Client: My target is a bacterial GIY-YIG nuclease family protein: MANECIWTGASGKKYKYTIYAMDTDWNDVAGNYIFAKETSPHNWVAVYIGETESFKERLPNHNELPCVHRNGGTHIHAHTNSDSSARLEEEADLLADQGTPCNQ

The starting design is a 74-residue minibinder: SEEERLLGQLAKLDAQEQEVLAEADAEAEAERRAGSGLSKSERKRKLHRAKEAARRFWSLYRKGVKARLRRVRQ

Structure prediction before any mutation:
């Protein structure tokens, strides 16, 4: 079983994410993340899309956890990226394609 | 300090859980008033399941933060 998921942005660009459990002990690194729901084996729906300068600061107590819970989020997909402009561009590209209930 | 940050994270998680548990209580009361067609027993069971799902969800997050807190205190 691959522990990865590819998300496609509105631009057509593809971004490779690693799939993590909700209780992951996050490192203090920058990157992009997606709270996701597994709707059937290997099929994912994005619940919340974001970026951060620190997974360790943002993910353990994320402000949107109540919304993620209400919408059935089961996992966190993430990948590191130290370039803030690239993270913001990727976030915007993904949000333009995905109907995420918790990015409202 | 790292310990203070982690304690803050736990407090925020506790507050979020309480918010969701209160929402479940409010939804159950609204269903009771609306006459949903559920028996008293069925409403209690549905409420219990909703609360247990929330407790499980937040338990996973607290487990991670608590593990980090223990490491900091060593």
């Amino acid at each position: 079983m691959a522990n990865e998921c590819i998300w496609t942005g509105a631009s057509g660009k593809k971004y490779k994410y690693t799939i993590y459990a909700m209780d992951t002990d996050w490192n203090d690194v920058a990157g992009n993340y997606i709270f996701a729901k597994e709707t059937s084996p290997h099929n994912w729906v994005a619940v919340y899309i974001g970026e951060t300068e620190s997974f360790k600061e943002r993910l353990p107590n994320h402000n949107e956890l109540p919304c993620v819970h209400r919408n059935g989020g089961t996992h966190i997909h993430a990948h590191t990226n130290s370039d803030s402009s690239a993270r913001l561009e990727e976030e915007a590209d993904l949000l333009a394609d995905q109907g995420t209930p918790c990015n409202q | 300090s790292e310990e203070e940050r982690l304690l803050g994270q736990l407090a925020k998680l506790d507050a979020q859980e309480q918010e969701v548990l209160a929402e479940a209580d409010a939804e159950a009361e609204a269903e009771r008033r609306a006459g949903s067609g559920l028996s008293k027993s069925e409403r209690k069971r549905k409420l219990h399941r909703a609360k247990e799902a929330a407790r499980r969800f937040w338990s996973l997050y607290r487990k991670g933060v608590k593990a980090r807190l223990r490491r900091v205190r060593q």

How does it sit?

Consultant: It uses two helices. On the first, Gln9, Lys12, Leu13 and Gln16 meet the target's Asn61 to Asn63 loop, Val20 touches target Pro66, and Glu23 pairs with target Arg70. On the second, Phe57, Trp58 and Tyr61 cover a largely hydrophobic patch around target Met22 and Leu65, while Arg68 and Arg71 pair with target Asp25. All structures and binding effects here are computed, not measured, and may be mistaken.

Client: The first trial is Y61W/R68Q. Tyr61 touches target Met22, Pro60 and Leu65, while Arg68 contacts target Asp25 and Pro60, close to Lys56. Would this count as affinity maturation?

Consultant: Yes, predicted affinity rises greatly, making this the best design so far, and both substitutions carry forward. Trp61 also reaches target Phe35, Leu59 and Ile76, and Gln68 hydrogen-bonds to target Lys56. Fuller hydrophobic packing and relief of charge repulsion could both contribute.

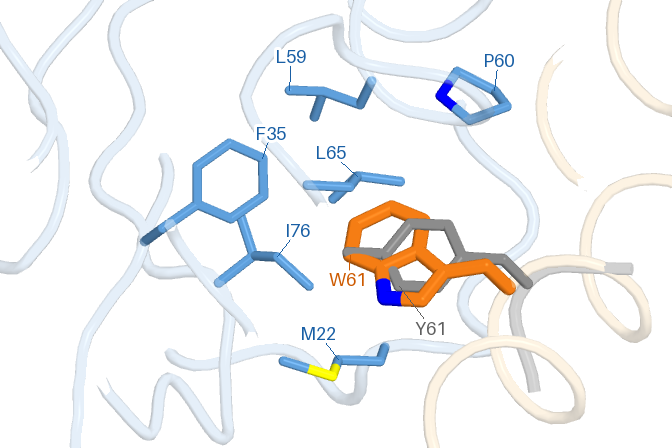
Y61W, with the old side chain gray, the new one orange, and target Met22, Phe35, Leu59, Pro60, Leu65 and Ile76 blue. The close-ups each come from a single predicted structure, whose polar contacts are dashed; the discussion ignores those that don't recur across predictions.

Client: Binder Lys63 forms a salt bridge with target Asp23. If we make K63R, do we lose affinity?

Consultant: No, predicted affinity is about the same. Arginine makes the same contacts, so either positive side chain seems to serve. Lys63 stays.

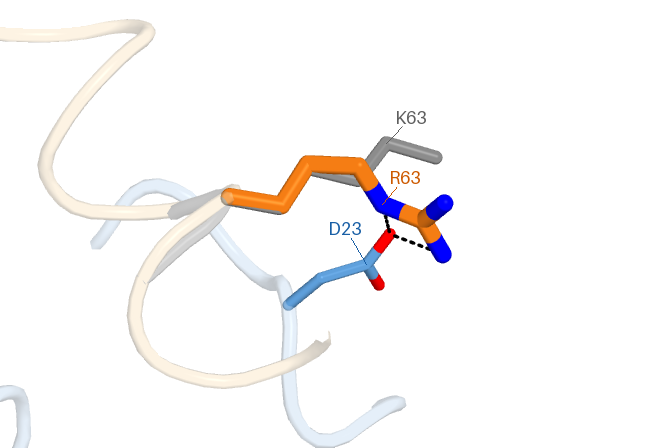
K63R beside target Asp23.

Client: Binder Arg5 grazes target Lys56 and Glu57, and Gly64 just reaches target Asp23 and Thr24. Is R5D/G64H predicted to bind more strongly?

Consultant: No, it is predicted to bind far more weakly. Asp5 has no lasting contact. His64 hydrogen-bonds to the backbone of target Asp23 and Thr24, but binder Gln9 loses target Pro60 and binder Phe57 loses target Val68. Either the new charge or the added bulk may shift the fit.

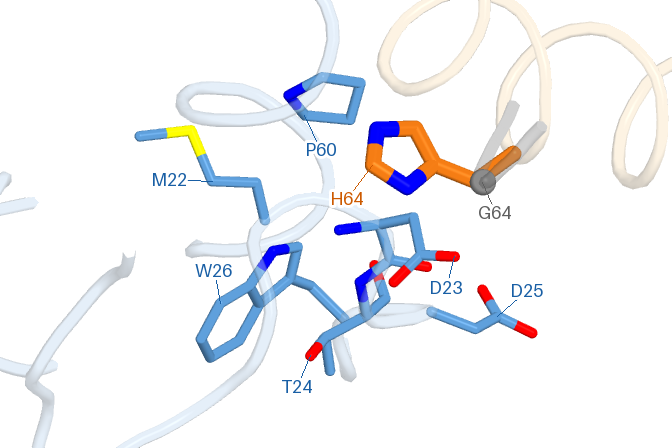
G64H with target Met22 through Trp26 and Pro60.

Client: Take R5E alone, replacing that light touch on target Lys56 and Glu57. Is it enhancing, neutral or detrimental?

Consultant: Detrimental to predicted affinity. Glu5 finds no steady partner, and binder Gln9 again loses target Pro60. A negative charge near target Glu57 may be unfavorable, which would fit the previous trial too.

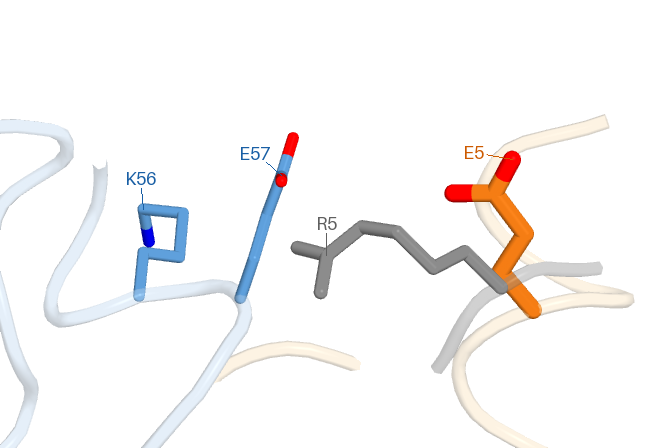
R5E near target Lys56 and Glu57.

Client: Binder Lys12 hydrogen-bonds to target Asn63 and the Asn61 backbone. Is binding up, down or flat after K12Y?

Consultant: Far down, in the prediction. Tyr12 rests against target Asn61 but makes neither hydrogen bond. This polar loop probably suits a flexible donor better than a bulky ring.

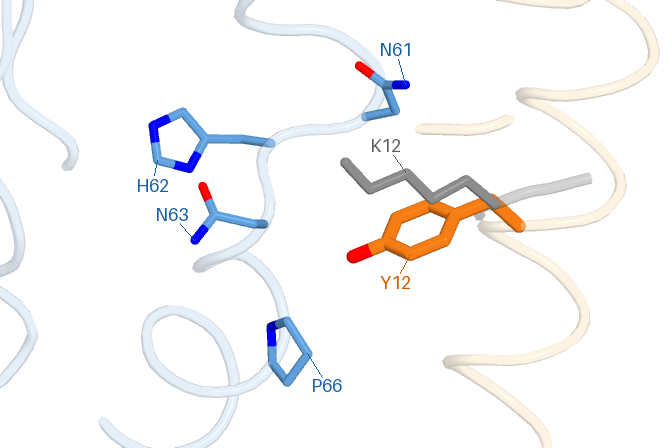
K12Y with target Asn61, His62, Asn63 and Pro66.

Client: Binder Phe57 lies against target Met22, Leu65, Val68 and His69. Would F57I mature affinity?

Consultant: No, it severely erodes predicted affinity. The binder can no longer be placed reliably, so there are no new contacts to interpret. A shorter, branched side chain may fail to span the surface the ring covers.

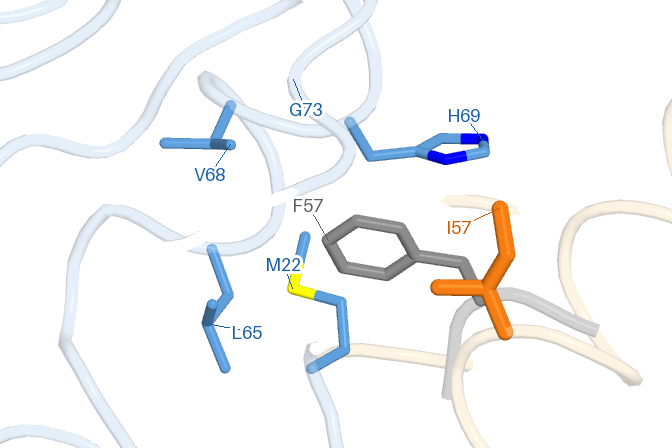
F57I with target Met22, Leu65, Val68 and His69.

Client: Binder Leu13 touches target Asn61. Does L13R cost us affinity?

Consultant: Yes, predicted affinity falls sharply, and the binding arrangement becomes uncertain. A long, charged side chain may be hard to accommodate beside the loop, though no contacts are available to confirm that.

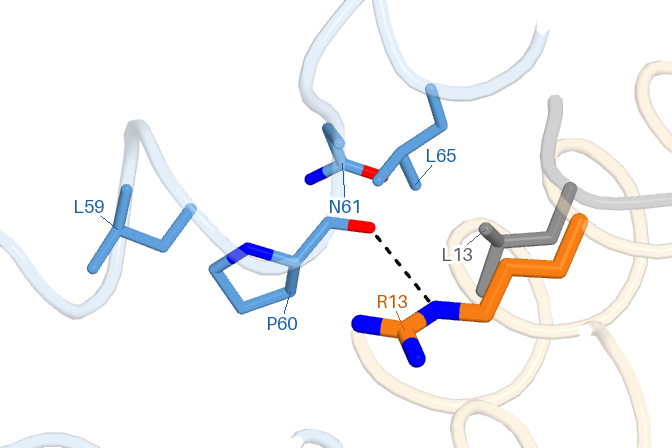
L13R near target Leu59, Pro60, Asn61 and Leu65.

Client: Binder Gln16 hydrogen-bonds to the backbone of target His62 and touches Pro66. Should we expect Q16E to bind more strongly?

Consultant: No, we should expect much weaker binding. Glu16 keeps target Pro66 but loses the hydrogen bond, and binder Gln9, Lys12 and Leu13 each lose some packing on the loop. Glutamate has nearly the same shape but lacks the amide's hydrogen-bond donor, a likely cause.

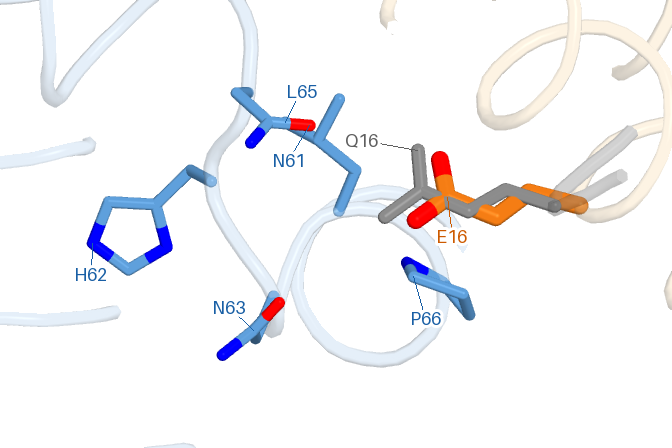
Q16E with target Asn61, His62, Asn63, Leu65 and Pro66.

Client: Binder Val20 contacts target Pro66, and Gly64 skims target Asp23 and Thr24. How would you classify V20I/G64M?

Consultant: Detrimental to modelled affinity. Ile20 adds target His69 and Arg70, Met64 reaches target Pro60, and binder Glu19 pairs with target Arg70, while binder Lys63 loses its packing against target Asp23. These changes are mostly gains, so the contacts do not readily explain the decline.

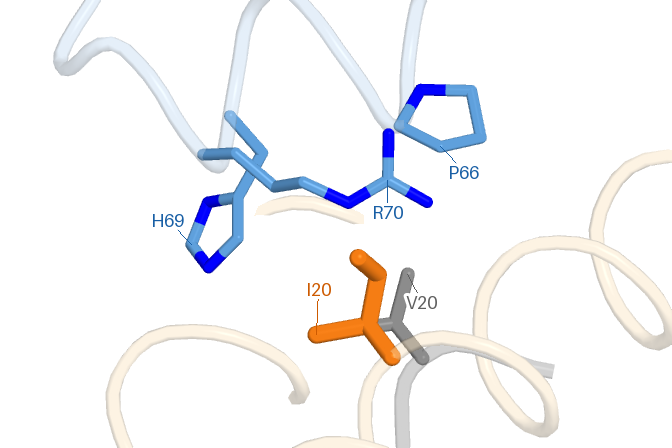
V20I beside target Pro66, His69 and Arg70.

Client: R5L/F57M replaces the arginine near target Lys56 and Glu57, and the ring on target Met22, Leu65, Val68 and His69. Which way does binding go?

Consultant: Steeply down, as computed. Leu5 holds no contact, Met57 only brushes target Met22, His69 and Gly73, and binder Trp61 loses target Leu59. Given F57I, the missing ring is a plausible cause, though this trial cannot separate the two substitutions.

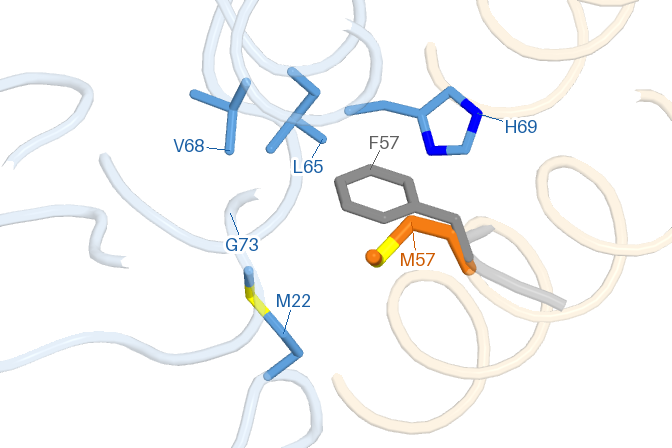
F57M with target Met22, Leu65, Val68, His69 and Gly73.

Client: Binder Ala53 and Ala54 both sit at the fringe of target His69. Would A53I/A54D be an affinity-maturing change?

Consultant: No, it erodes predicted affinity. Ile53 remains peripheral and Asp54 hydrogen-bonds to target His69, but binder Phe57 and Trp61 lose target Val68 and Leu59, respectively. The new bond may not compensate for poorer seating of the aromatic residues.

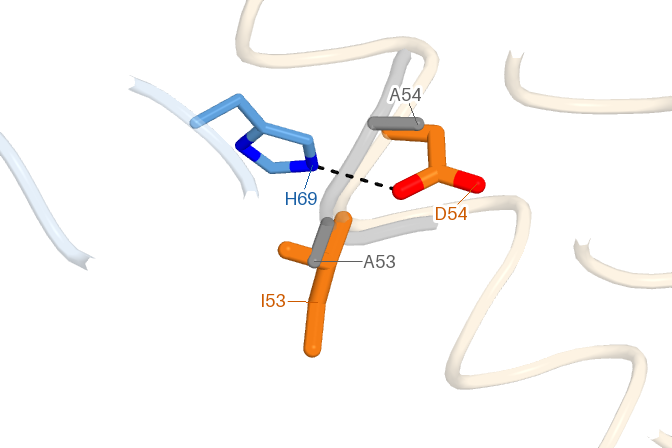
A53I/A54D beside target His69.

Client: Binder Gln9 touches target Pro60 and Asn61, and Trp61 covers the hydrophobic patch out to target Leu59 and Ile76. If we make Q9R/W61F, do we lose affinity?

Consultant: No, it is predicted to hold about level. Phe61 gives up target Leu59 and Ile76, while Arg9 makes a salt bridge and a backbone hydrogen bond with target Glu57, which binder Arg5 now pairs with too. Polar gains may offset the smaller ring. Neither substitution carries forward.

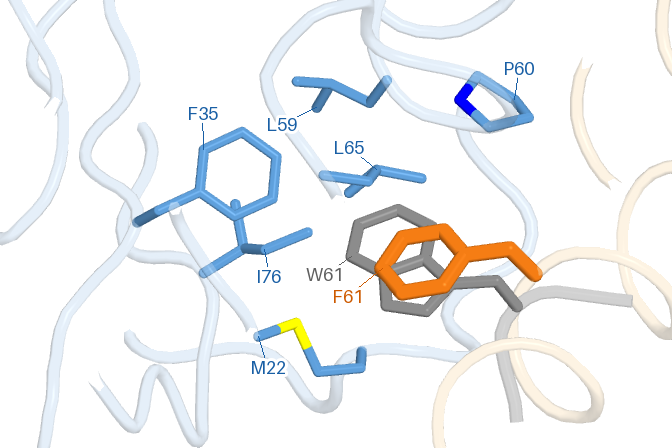
W61F with target Met22, Phe35, Leu59, Pro60, Leu65 and Ile76.

Client: R5I/K12Q changes the arginine bordering target Lys56 and Glu57, and the lysine bonded to target Asn61 and Asn63. Is stronger binding predicted?

Consultant: No, predicted binding is comparable, so the best design so far stands. Ile5 makes no steady contact, and Gln12 hydrogen-bonds to target Asn61. Keeping a bond to this loop may be why glutamine is tolerated where tyrosine is not.

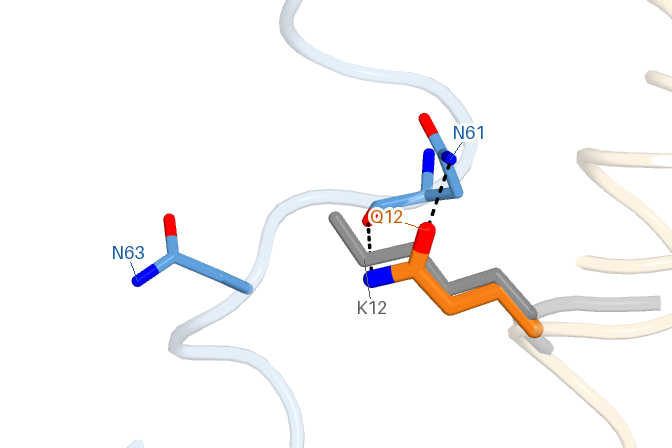
K12Q beside target Asn61 and Asn63.

Client: Binder Ala54 lightly touches target His69, and Gln68 hydrogen-bonds to target Lys56. Is A54M/Q68D enhancing, neutral or detrimental?

Consultant: Strongly detrimental, by prediction. Met54 settles against target His69, but binder Phe57 loses target Met22 and Val68. Asp68 forms a salt bridge with target Lys56 yet lies near target Asp25. Crowding of the ring, repulsion between the acids, or both could be responsible.

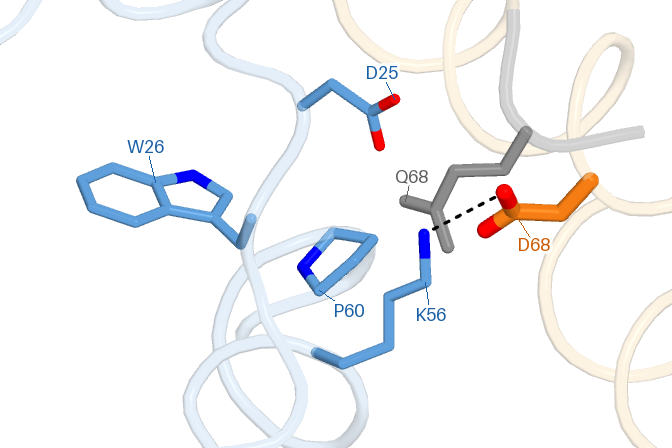
Q68D with target Asp25, Trp26, Lys56 and Pro60.

Client: F57L/Q68K replaces the ring over target Met22, Leu65, Val68 and His69, along with the glutamine bonded to target Lys56. Up, down or flat?

Consultant: Predicted binding is far down, and no dependable arrangement emerges. Leucine may not substitute for the ring, and lysine returns a positive charge to the vicinity of target Lys56. Both explanations are tentative.

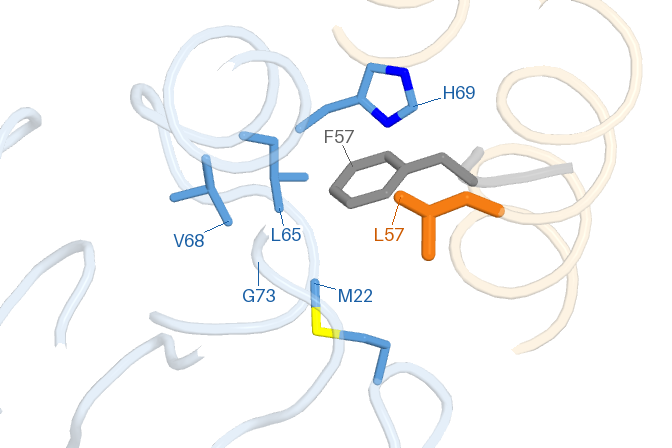
F57L with target Met22, Leu65, Val68 and His69.

Client: Binder Leu60 grazes target Met22 and Asp23, and Lys63 both packs and pairs with that aspartate. Would L60R/K63R lose affinity?

Consultant: Yes, expected affinity falls. Arg60 makes only glancing contact, and Arg63 keeps the salt bridge without the packing. Since K63R alone is neutral, suspicion falls on L60R or the combination, perhaps because it brings charge beside the target's hydrophobic Met22.

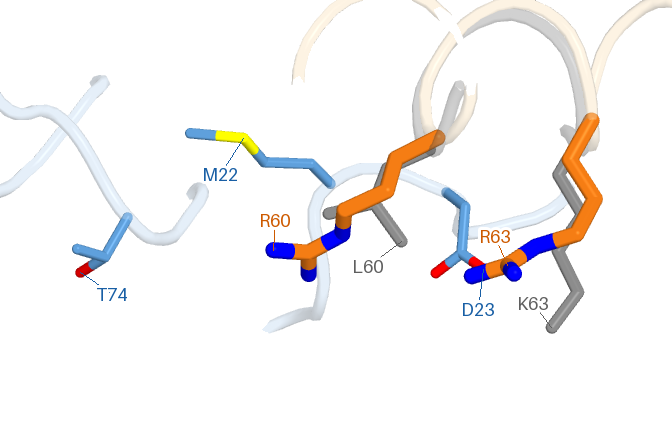
L60R/K63R near target Met22, Asp23 and Thr74.

Client: Binder Trp58 rests on target Leu65, Pro66 and His69. Is W58F predicted to bind more strongly?

Consultant: Yes, it is predicted to bind more strongly and becomes the best design so far. Phe58 keeps target Leu65 and Pro66 but leaves His69. Binder Gln9 gains a hydrogen bond to the backbone of target Glu57, and binder Leu60 and Gln68 gain packing on target Asp23 and Lys56, although binder Leu13 loses target Asn61. The smaller ring may let the helices settle more favorably.

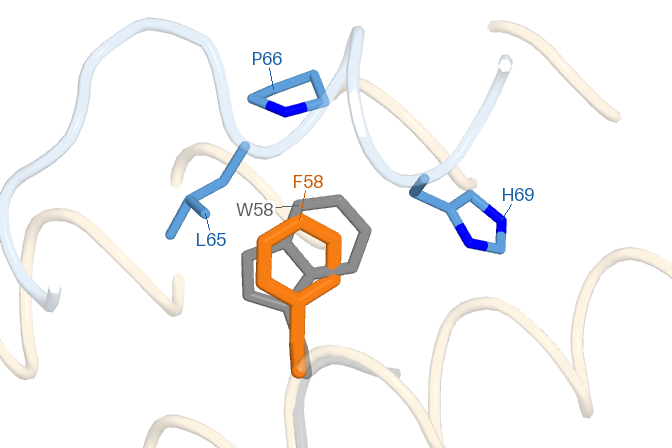
W58F beside target Leu65, Pro66 and His69.

Client: In that design, binder Val65 touches target Pro60. How would you classify V65F?

Consultant: Highly detrimental to predicted affinity. Phe65 still touches only target Pro60, while binder Gln9 loses that proline and its bond to target Glu57, and binder Phe58 loses target Pro66. The extra bulk probably props the binder away from the surface.

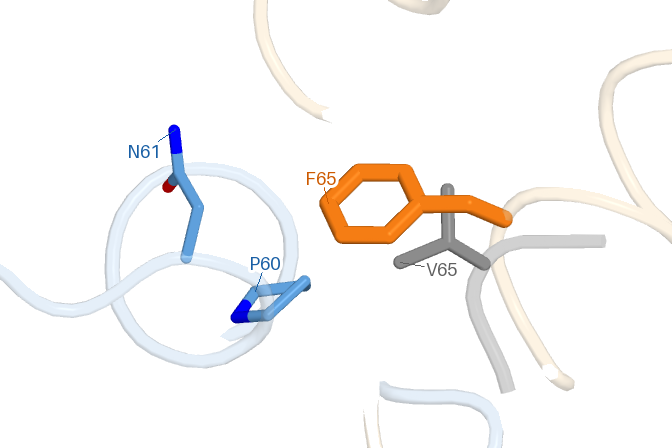
V65F beside target Pro60 and Asn61.

Client: Which design comes out best overall?

Consultant: The one carrying W58F/Y61W/R68Q, which has a confidently modelled interface and is predicted to bind far better than the start: SEEERLLGQLAKLDAQEQEVLAEADAEAEAERRAGSGLSKSERKRKLHRAKEAARRFFSLWRKGVKAQLRRVRQ

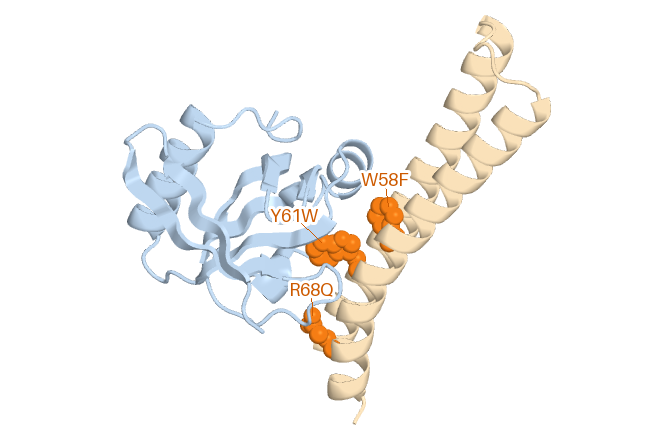
The whole final complex, with the target pale blue, the binder pale orange, and the W58F/Y61W/R68Q side chains as orange spheres.

Client: So what does this target want from a binder?

Consultant: The predictions favor an aromatic core sized to the patch around target Met22, Pro60 and Leu65. On the binder, that means Phe57, since every variant replacing it fares far worse, phenylalanine over tryptophan at 58, and tryptophan at 61, although phenylalanine there is comparable alongside Q9R.

Around that core, they favor hydrogen-bond donors facing the target's Asn61 to Asn63 loop: glutamine at binder position 16, and lysine or possibly glutamine at 12. Neutral Gln68 appears to suit the space between target Asp25 and Lys56, though it is never tested alone. Binder Glu23, Lys63 and Arg71 keep salt bridges to target Arg70, Asp23 and Asp25.

They argue against acids at binder positions 5 and 16, tyrosine at 12, arginine at 13 and phenylalanine at 65. Larger residues at 54 and 64 and arginine at 60 also look risky, on the evidence of paired substitutions only. Above all, they favor keeping the aromatic core and the loop hydrogen bonds seated over adding contacts around them.